The target was a DUF4258 domain-containing protein from the DPANN group, possibly just one domain of the full protein. Its site combined strands and loops, and the binder was an antibody Fv. All binding effects described here, and the structures behind them, were inferred by computation rather than observed.

Target sequence: MGIIYTEYADETIIERKIGKESIKQAIITPDEIVDGKDNRKIAHKIIGDKLLRVVFEKEVKAYIVITAYYTQPRRYIK

Starting heavy and light chains: VH: EVQLQESGPSLVKPSQTLSLTCSVTGDSVKGRNWSWIRKFPGNKLEYMGYILIVGKKYYHPSLKSRISITRDTSKNQYYLQLNSVTTEDTATYYCARNPYEYWGQGTSVTVSS VL: DIVLTQSPATLSVTPGDSVSLSCRASQSVSNDFHWYQQKSHESPRLLIKYATTLVSGIPSRFSGSGSGTDFTLSINSVETEDFGMYFCQQIYDLPVTFGGGTKLEIK

A model of the two together, with the target as the first chain:
Amino acid sequence: MGIIYTEYADETIIERKIGKESIKQAIITPDEIVDGKDNRKIAHKIIGDKLLRVVFEKEVKAYIVITAYYTQPRRYIK
Amino acid sequence: EVQLQESGPSLVKPSQTLSLTCSVTGDSVKGRNWSWIRKFPGNKLEYMGYILIVGKKYYHPSLKSRISITRDTSKNQYYLQLNSVTTEDTATYYCARNPYEYWGQGTSVTVSS
Amino acid sequence: DIVLTQSPATLSVTPGDSVSLSCRASQSVSNDFHWYQQKSHESPRLLIKYATTLVSGIPSRFSGSGSGTDFTLSINSVETEDFGMYFCQQIYDLPVTFGGGTKLEIK
Repeated sequence: MGIIYTEYADETIIERKIGKESIKQAIITPDEIVDGKDNRKIAHKIIGDKLLRVVFEKEVKAYIVITAYYTQPRRYIK
Repeated sequence: EVQLQESGPSLVKPSQTLSLTCSVTGDSVKGRNWSWIRKFPGNKLEYMGYILIVGKKYYHPSLKSRISITRDTSKNQYYLQLNSVTTEDTATYYCARNPYEYWGQGTSVTVSS
Repeated sequence: DIVLTQSPATLSVTPGDSVSLSCRASQSVSNDFHWYQQKSHESPRLLIKYATTLVSGIPSRFSGSGSGTDFTLSINSVETEDFGMYFCQQIYDLPVTFGGGTKLEIK
């Protein structure tokens, strides 16, 4: 199972200073996965005091990362 | 609304190349993953291959020597090319956006002398 | 290749009957599994995604169950517009494969 990054995702994670290892952890061992728009998925992973959200698509033998960002945990976790 | 429409010849002679176009409206070809699927007489569906958002391609092994899937993001289209067709390539051809909620209407292609 | 075996090949029913269509995979496909309807002269229509999730706009009389190797599509109280072909699909491994189909026809 591979993880593929779009050009936008590569630019975004550099700009937002998000490590690819954290993105891999969010996809492989998420705290929660929710539905996004257009059949995309959003992986939630708490890292420190922030929530990492990773927008991705599941394809055969691949996860395709669309974008990622940190936000406040209270918005998305019960 | 996302819409897909196949276009191309309805009749192709054996040994020629089948070329089909999928025209997309309501979405960007560059931003998604796209597939070609065909249905043979007798209702057998075959997944032919895809082109991913990053440009990576997959082709069904039985077609690998003959198939090409490409895209033109400026025209918002993607394409199927199937070389050296035989009568066994007679089918209805569909384009679809992965994960398969949006399909074209299909185009019937007959390979015959 | 993962082979999907659908049964029965043909199912003849009267409108109002409830039916179940079976699809079995030659190896586990987890929940990477979809159900489609295809009527004559139409493209396939996604009914159920990821084994159990009803697609938006599909009538609630359709439901999916199962995981791994054994999958069922259920139609509660078949309506006249439901007659046609039904296909299963696995997207767990390459090549992506479809079942051979079940024809749902009026008795």

Numbering runs sequentially along each chain. Antibody residues are marked heavy or light, and unmarked residues belong to the target. The site's strands carried hydrophobic I4, I64 and I66, along with Y5 and the charged R40, K41, E57, K58 and E59. Its loops supplied T6, D38, N39, V60 and K61.

Round 1 combined heavy G31K in CDR-H1 with heavy K56I in CDR-H2, and the variant ranked higher than the start. Heavy position 31 kept its backbone hydrogen bond to R40. Heavy K56 had lacked a steady partner, whereas isoleucine packed against I4, a plausible hydrophobic gain. Both substitutions entered the current lead.

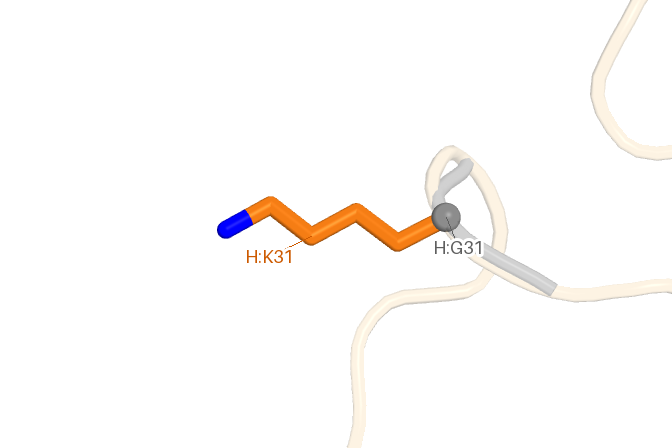
Heavy G31K, with no target residue near enough to draw; close-ups show old side chains in gray, new ones in orange and target residues in blue. Here and below, any dashes link polar atoms that lie close in one sampled model; a bond that most other predictions lack is treated as absent in the text.

In round 2, heavy L52R and light D93G made binding far less likely, by the model. No reliable pose emerged. Heavy L52 had rested against E59 and I64, and light D93 in CDR-L3 had formed a salt bridge with K61. Arginine may have fitted poorly beside I64, while glycine gave up the charge pair.

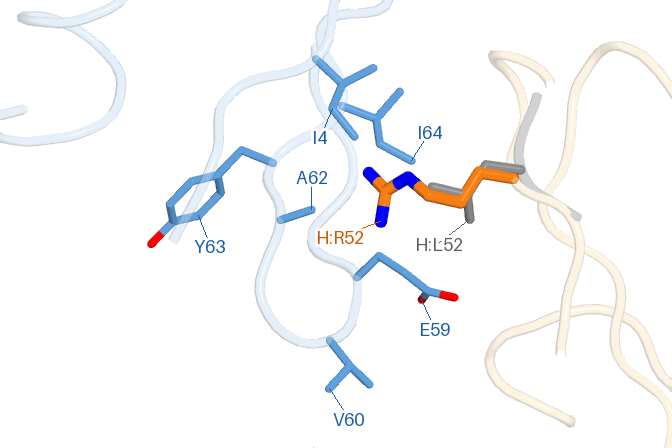
Heavy L52R overlaid on the earlier design's pose, near I4, E59, V60 and I64.

Round 3 introduced heavy V54L, light I91F and light V96F, and ranked far lower. Heavy V54 had nestled against I4 and T6, while both light CDR-L3 residues only grazed V60. Three larger side chains may have crowded the interface, but the model could not place the variant with confidence.

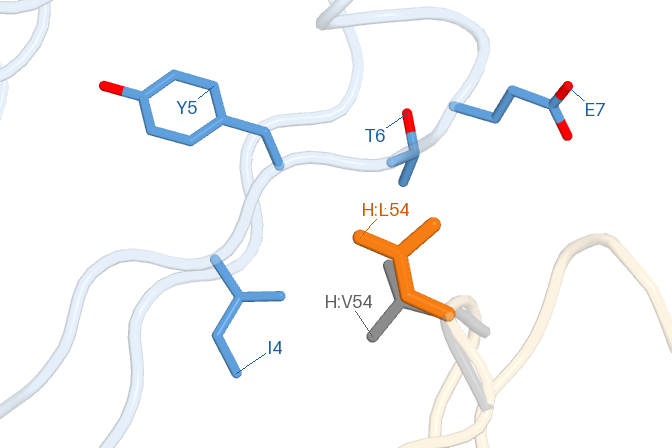
Heavy V54L overlaid on the earlier design's pose, beside I4, Y5, T6 and E7.

Heavy N33S and heavy P99N, paired in round 4, were predicted to be advantageous. Heavy position 33 lost its hydrogen bond to E57, but neighbouring heavy R32 gained a salt bridge there, perhaps because serine left more room. Heavy N99 in CDR-H3 lay against N39 as proline had, and heavy I56 slipped off I4. This variant became the current lead.

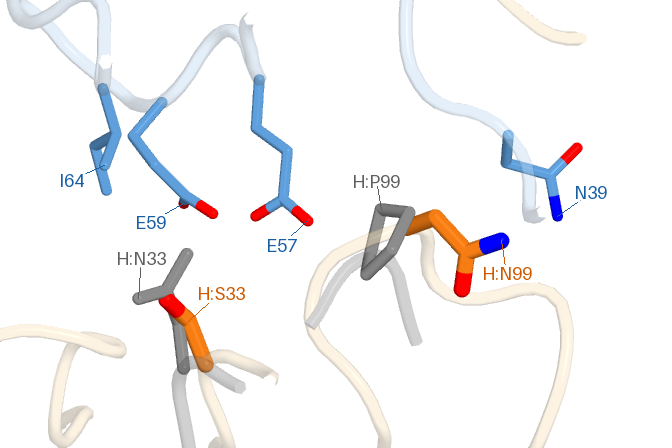
Heavy N33S and heavy P99N with N39, E57, E59 and I64.

Round 5 tried heavy R97H, light D93E and light L94A, a set predicted to be severely damaging. Heavy R97 in CDR-H3 had brushed D38 and N39, light D93 had contacted K61, and light L94 had covered V60. Losing positive charge near D38 or hydrophobic cover on V60 could have mattered, though no dependable pose showed which.

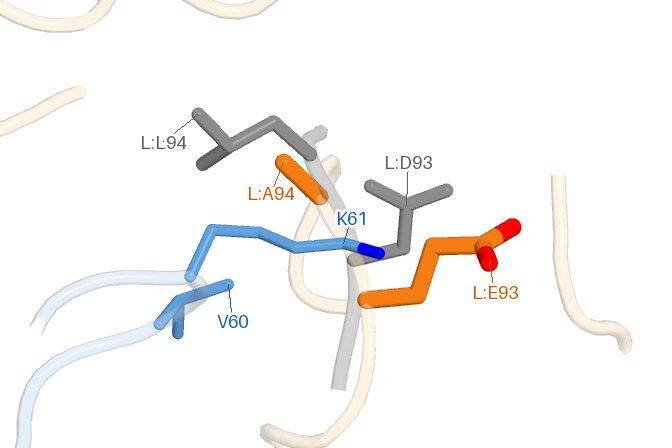
Light D93E and light L94A beside V60 and K61.

With heavy R32P, heavy S33A and heavy I56S, round 6 was predicted to bind much more weakly. Its pose was unresolved. Heavy R32 had bridged to both D38 and E57 and hydrogen-bonded to the D38 backbone, none of which proline could reproduce. The other two residues had made only slight contact, so losing the arginine was the likeliest cause.

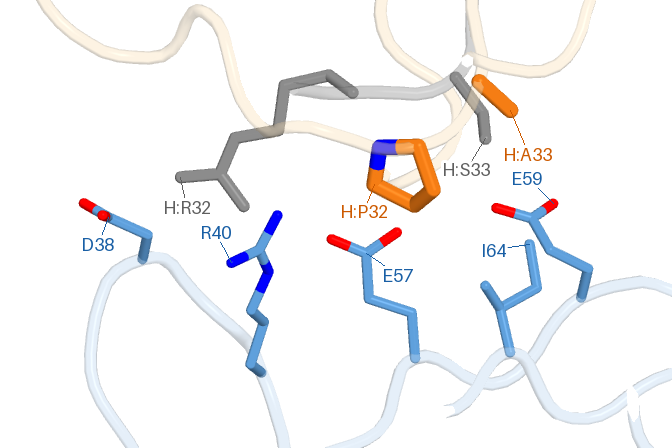
Heavy R32P and heavy S33A overlaid on the earlier design's pose, with D38, R40, E57, E59 and I64.

Round 7 made one substitution, heavy K31S, and was predicted to bind more tightly. The backbone hydrogen bond to R40 persisted, so the contacts did not explain the gain. Removing a positive charge near that arginine may have helped. The current lead took the serine.

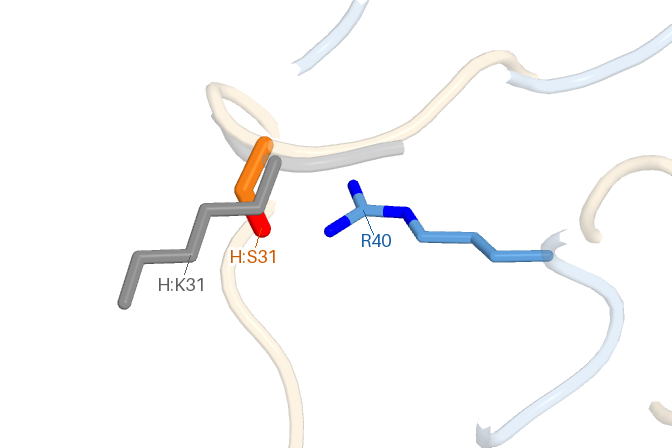
Heavy K31S next to R40.

Heavy Y102W with light D93G ranked lower in round 8. Tryptophan at the end of CDR-H3 skimmed D38 just as tyrosine had, while glycine surrendered the packing and salt bridge with K61. Light K49, in the framework, gained a hydrogen bond to N39, but heavy V54 lost touch with T6. The losses apparently outweighed the gain.

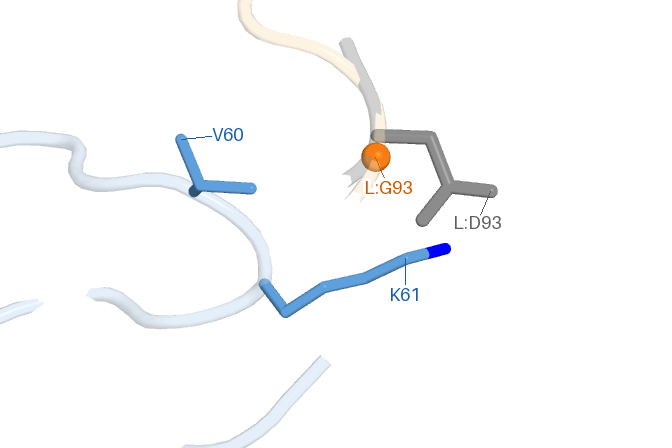
Light D93G near V60 and K61.

Round 9 brought heavy N98D and heavy E101S into CDR-H3, leaving the variant much less likely to bind, by the model. No trustworthy pose was found. Heavy N98 had packed against E59 and hydrogen-bonded to it, and aspartate would replace that donor with a repelling charge. This probably outweighed any relief from removing heavy E101 near acidic D38.

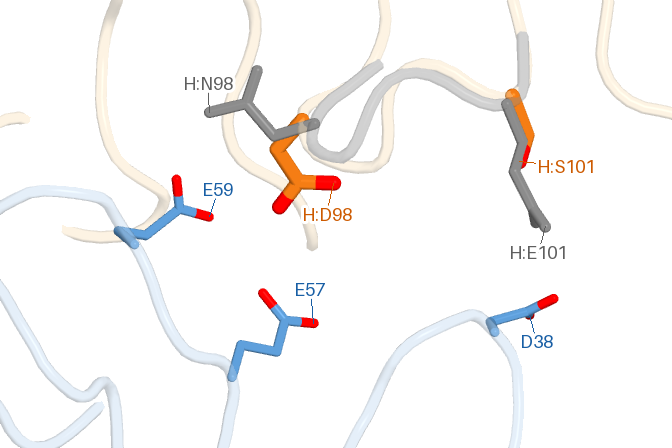
Heavy N98D and heavy E101S with D38, E57 and E59.

In round 10, heavy V54L and heavy N99D ranked far below the current lead. The placement was again uncertain. Heavy N99 had by now been hydrogen-bonding to the K58 backbone, so aspartate would bring negative charge close to E57 and E59. Leucine might also have disturbed the fit on I4 and T6.

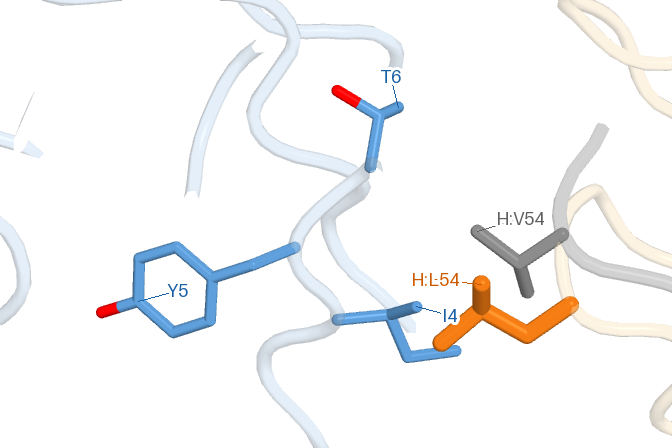
Heavy V54L beside I4, Y5 and T6.

Round 11 joined heavy E101P, light S30G and light L94N, and was more likely to bind, by the model. Proline removed the like charge near D38, and nearby heavy N99 and heavy Y100 gained packing on E57 and N39, respectively, suggesting a better-seated CDR-H3. Light position 30 in CDR-L1 had no steady contact before or after. Light N94 still lay against V60, although light D93 lost its salt bridge to K61. All three substitutions were carried forward.

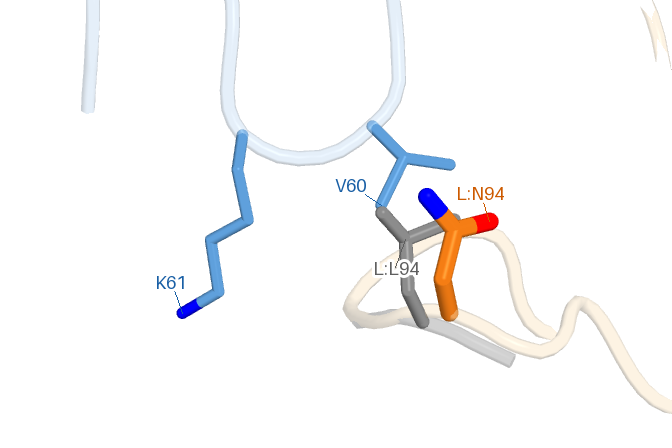
Light L94N with V60 and K61.

Heavy R97Q and heavy Y100L were predicted to weaken binding in round 12. Glutamine dropped the arginine's hydrogen bond to N39, while leucine kept the tyrosine's packing there and added D38. Heavy S33 gained a hydrogen bond to E59, but heavy N98 stopped packing against it. Trading positive charge for a nonpolar contact near D38 seemed a poor exchange.

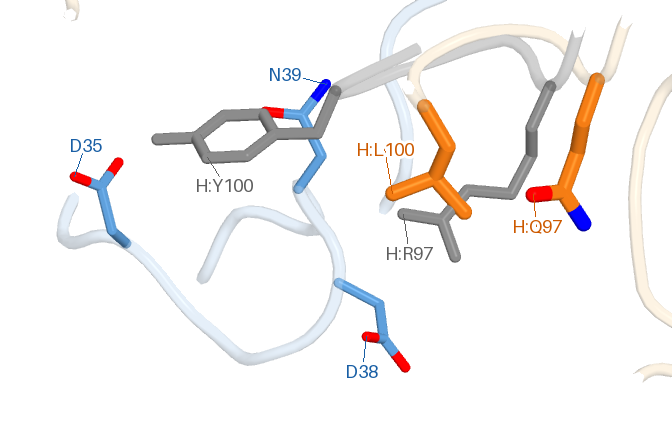
Heavy Y100L and heavy R97Q with D35, D38 and N39.

For round 13, heavy S33N and light N94M were predicted to be strongly damaging. Yet the restored asparagine hydrogen-bonded to both E57 and E59, and methionine maintained contact with V60. Heavy R32 did lose its bond to the D38 backbone, hinting at crowding in CDR-H1, but the contacts hardly accounted for so large a fall.

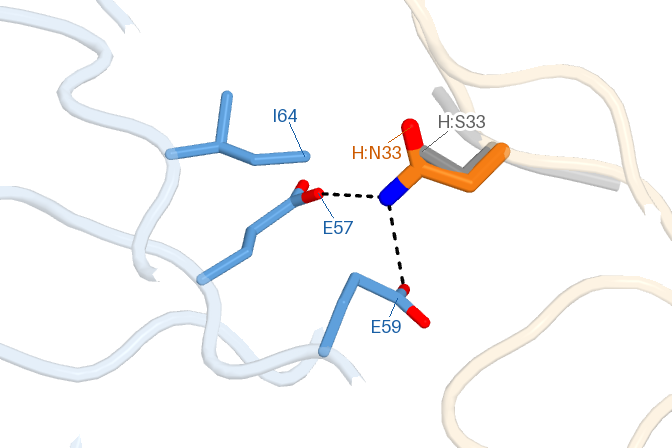
Heavy S33N facing E57, E59 and I64.

Round 14, with heavy N98Y and heavy N99W, ranked far lower. Both asparagines had hydrogen-bonded to E59, and heavy N99 had also engaged E57 and the K58 backbone. Two bulky rings probably could not fit this close polar network, and the model settled on no convincing pose.

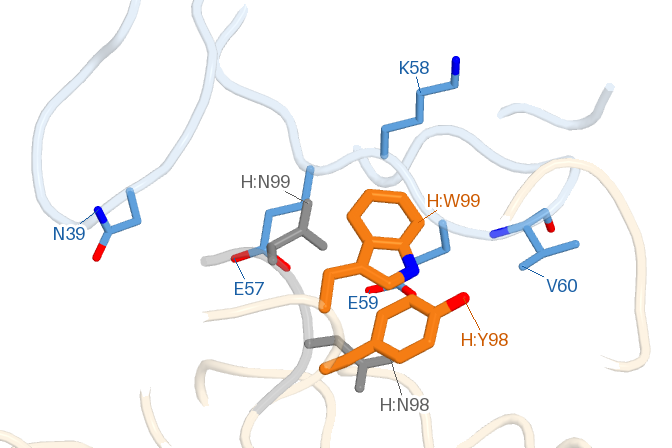
Heavy N99W and heavy N98Y overlaid on the earlier design's pose, with N39, E57, K58, E59 and V60.

Round 15 combined heavy S31D, heavy Y50G and light Y50N, and predicted binding was much weaker. Aspartate kept the backbone bond to R40, and heavy S33 gained a hydrogen bond to E59. Heavy Y50 in CDR-H2 had only grazed V60, which glycine no longer reached, and light position 50 in CDR-L2 largely withdrew from K41. These modest changes left the drop unexplained, though glycine may have undermined the antibody's own packing.

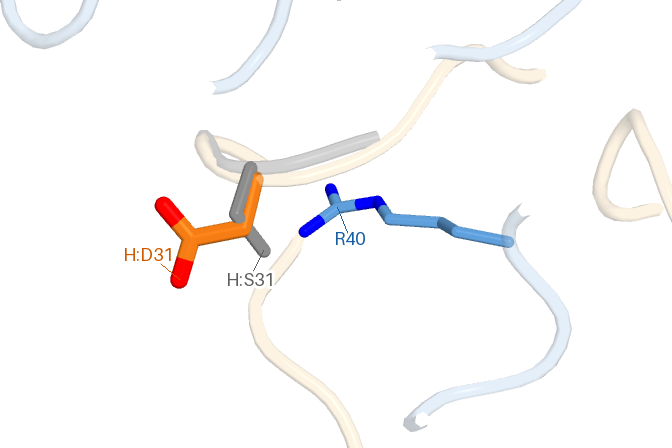
Heavy S31D next to R40.

In round 16, heavy Y50R and heavy N99P lowered the ranking. Arginine formed a salt bridge with E59, and others appeared from heavy R97 to D38 and light D93 to K61, though heavy D27 came near the like-charged D38. Proline, which cannot donate hydrogen bonds, gave up those to K58 and E59, and heavy N98 also let go of E59. The new charge pairs apparently could not replace that network.

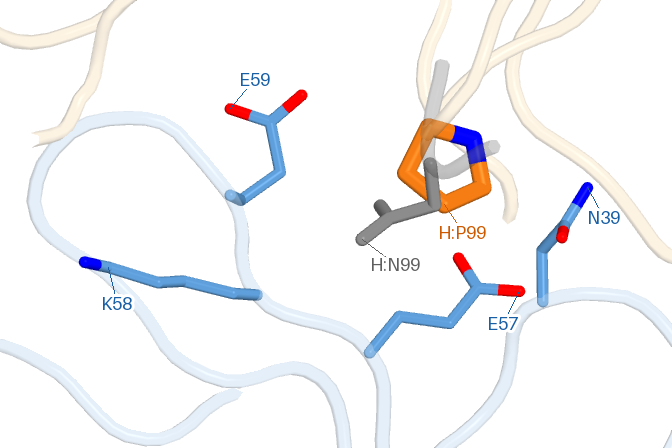
Heavy N99P with N39, E57, K58 and E59.

Heavy I53F, light K49Y and light N94K made round 17 far less likely to bind, by the model. It yielded no credible pose. Heavy I53 had fitted against T6 and I64, where phenylalanine may have been too large. Tyrosine removed a positive charge near K41, but lysine added one beside V60, close to K61.

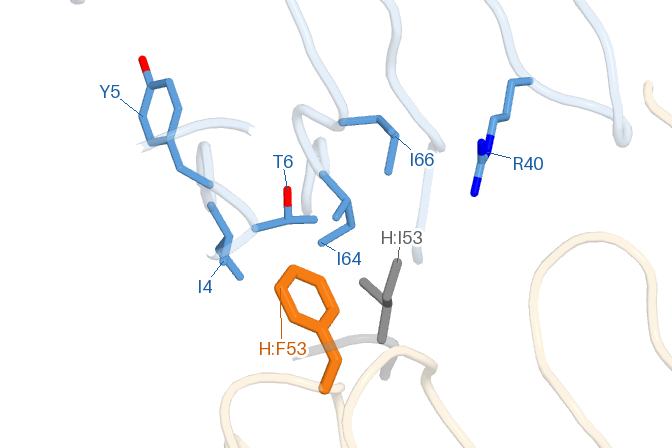
Heavy I53F among I4, T6, R40, I64 and I66.

Round 18 tested light Y50V alone, which was predicted to be tolerated, ranking about level with the current lead. Valine abandoned the tyrosine's packing on K41, suggesting that this contact contributed little. The lead kept its tyrosine.

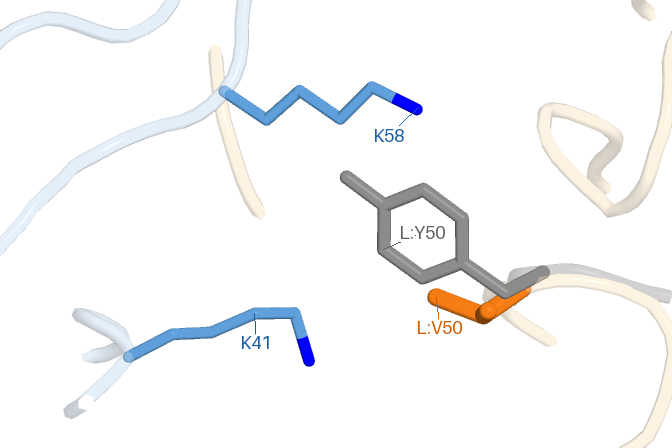
Light Y50V near K41 and K58.

The best design was therefore the round 11 variant, which ranked far above the start and had a moderately confident predicted interface. It carried heavy G31S, heavy N33S, heavy K56I, heavy P99N, heavy E101P, light S30G and light L94N.

Final heavy and light chains: VH: EVQLQESGPSLVKPSQTLSLTCSVTGDSVKSRSWSWIRKFPGNKLEYMGYILIVGIKYYHPSLKSRISITRDTSKNQYYLQLNSVTTEDTATYYCARNNYPYWGQGTSVTVSS VL: DIVLTQSPATLSVTPGDSVSLSCRASQSVGNDFHWYQQKSHESPRLLIKYATTLVSGIPSRFSGSGSGTDFTLSINSVETEDFGMYFCQQIYDNPVTFGGGTKLEIK

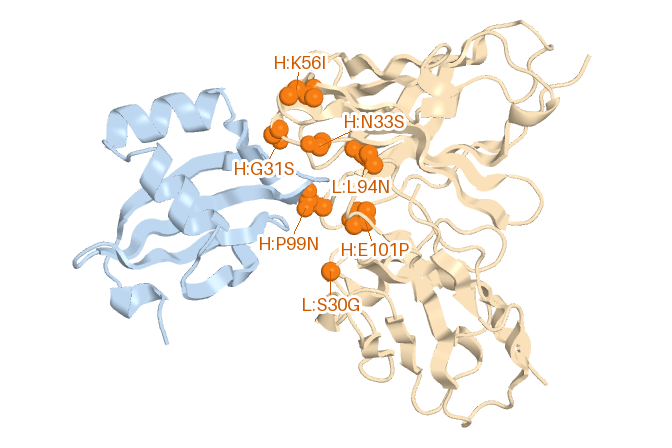
The whole final complex, with the target in pale blue, the antibody in pale orange and side chains that differ from the start as orange spheres.

For this target, the predictions favored hydrogen-bond donors facing the acidic and polar surface: heavy R32 at D38 and E57, heavy R97 at N39, and compact, neutral heavy N98 and heavy N99 along E57 to E59. They preferred serine at heavy position 31, whose backbone held R40, and at heavy position 33. Aliphatic heavy L52, heavy I53 and heavy V54 covered I4, T6 and I64. Light D32 paired with K58, and light D93 and light N94 rested against K61 and V60, while light Y50 appeared replaceable.

The predictions argued against enlarging the CDR-H2 hydrophobic residues, putting acids or large rings at heavy positions 98 and 99, keeping an acid at heavy position 101, or removing either contacting arginine. Most substitutions were tested in groups, so these individual preferences remain inferences.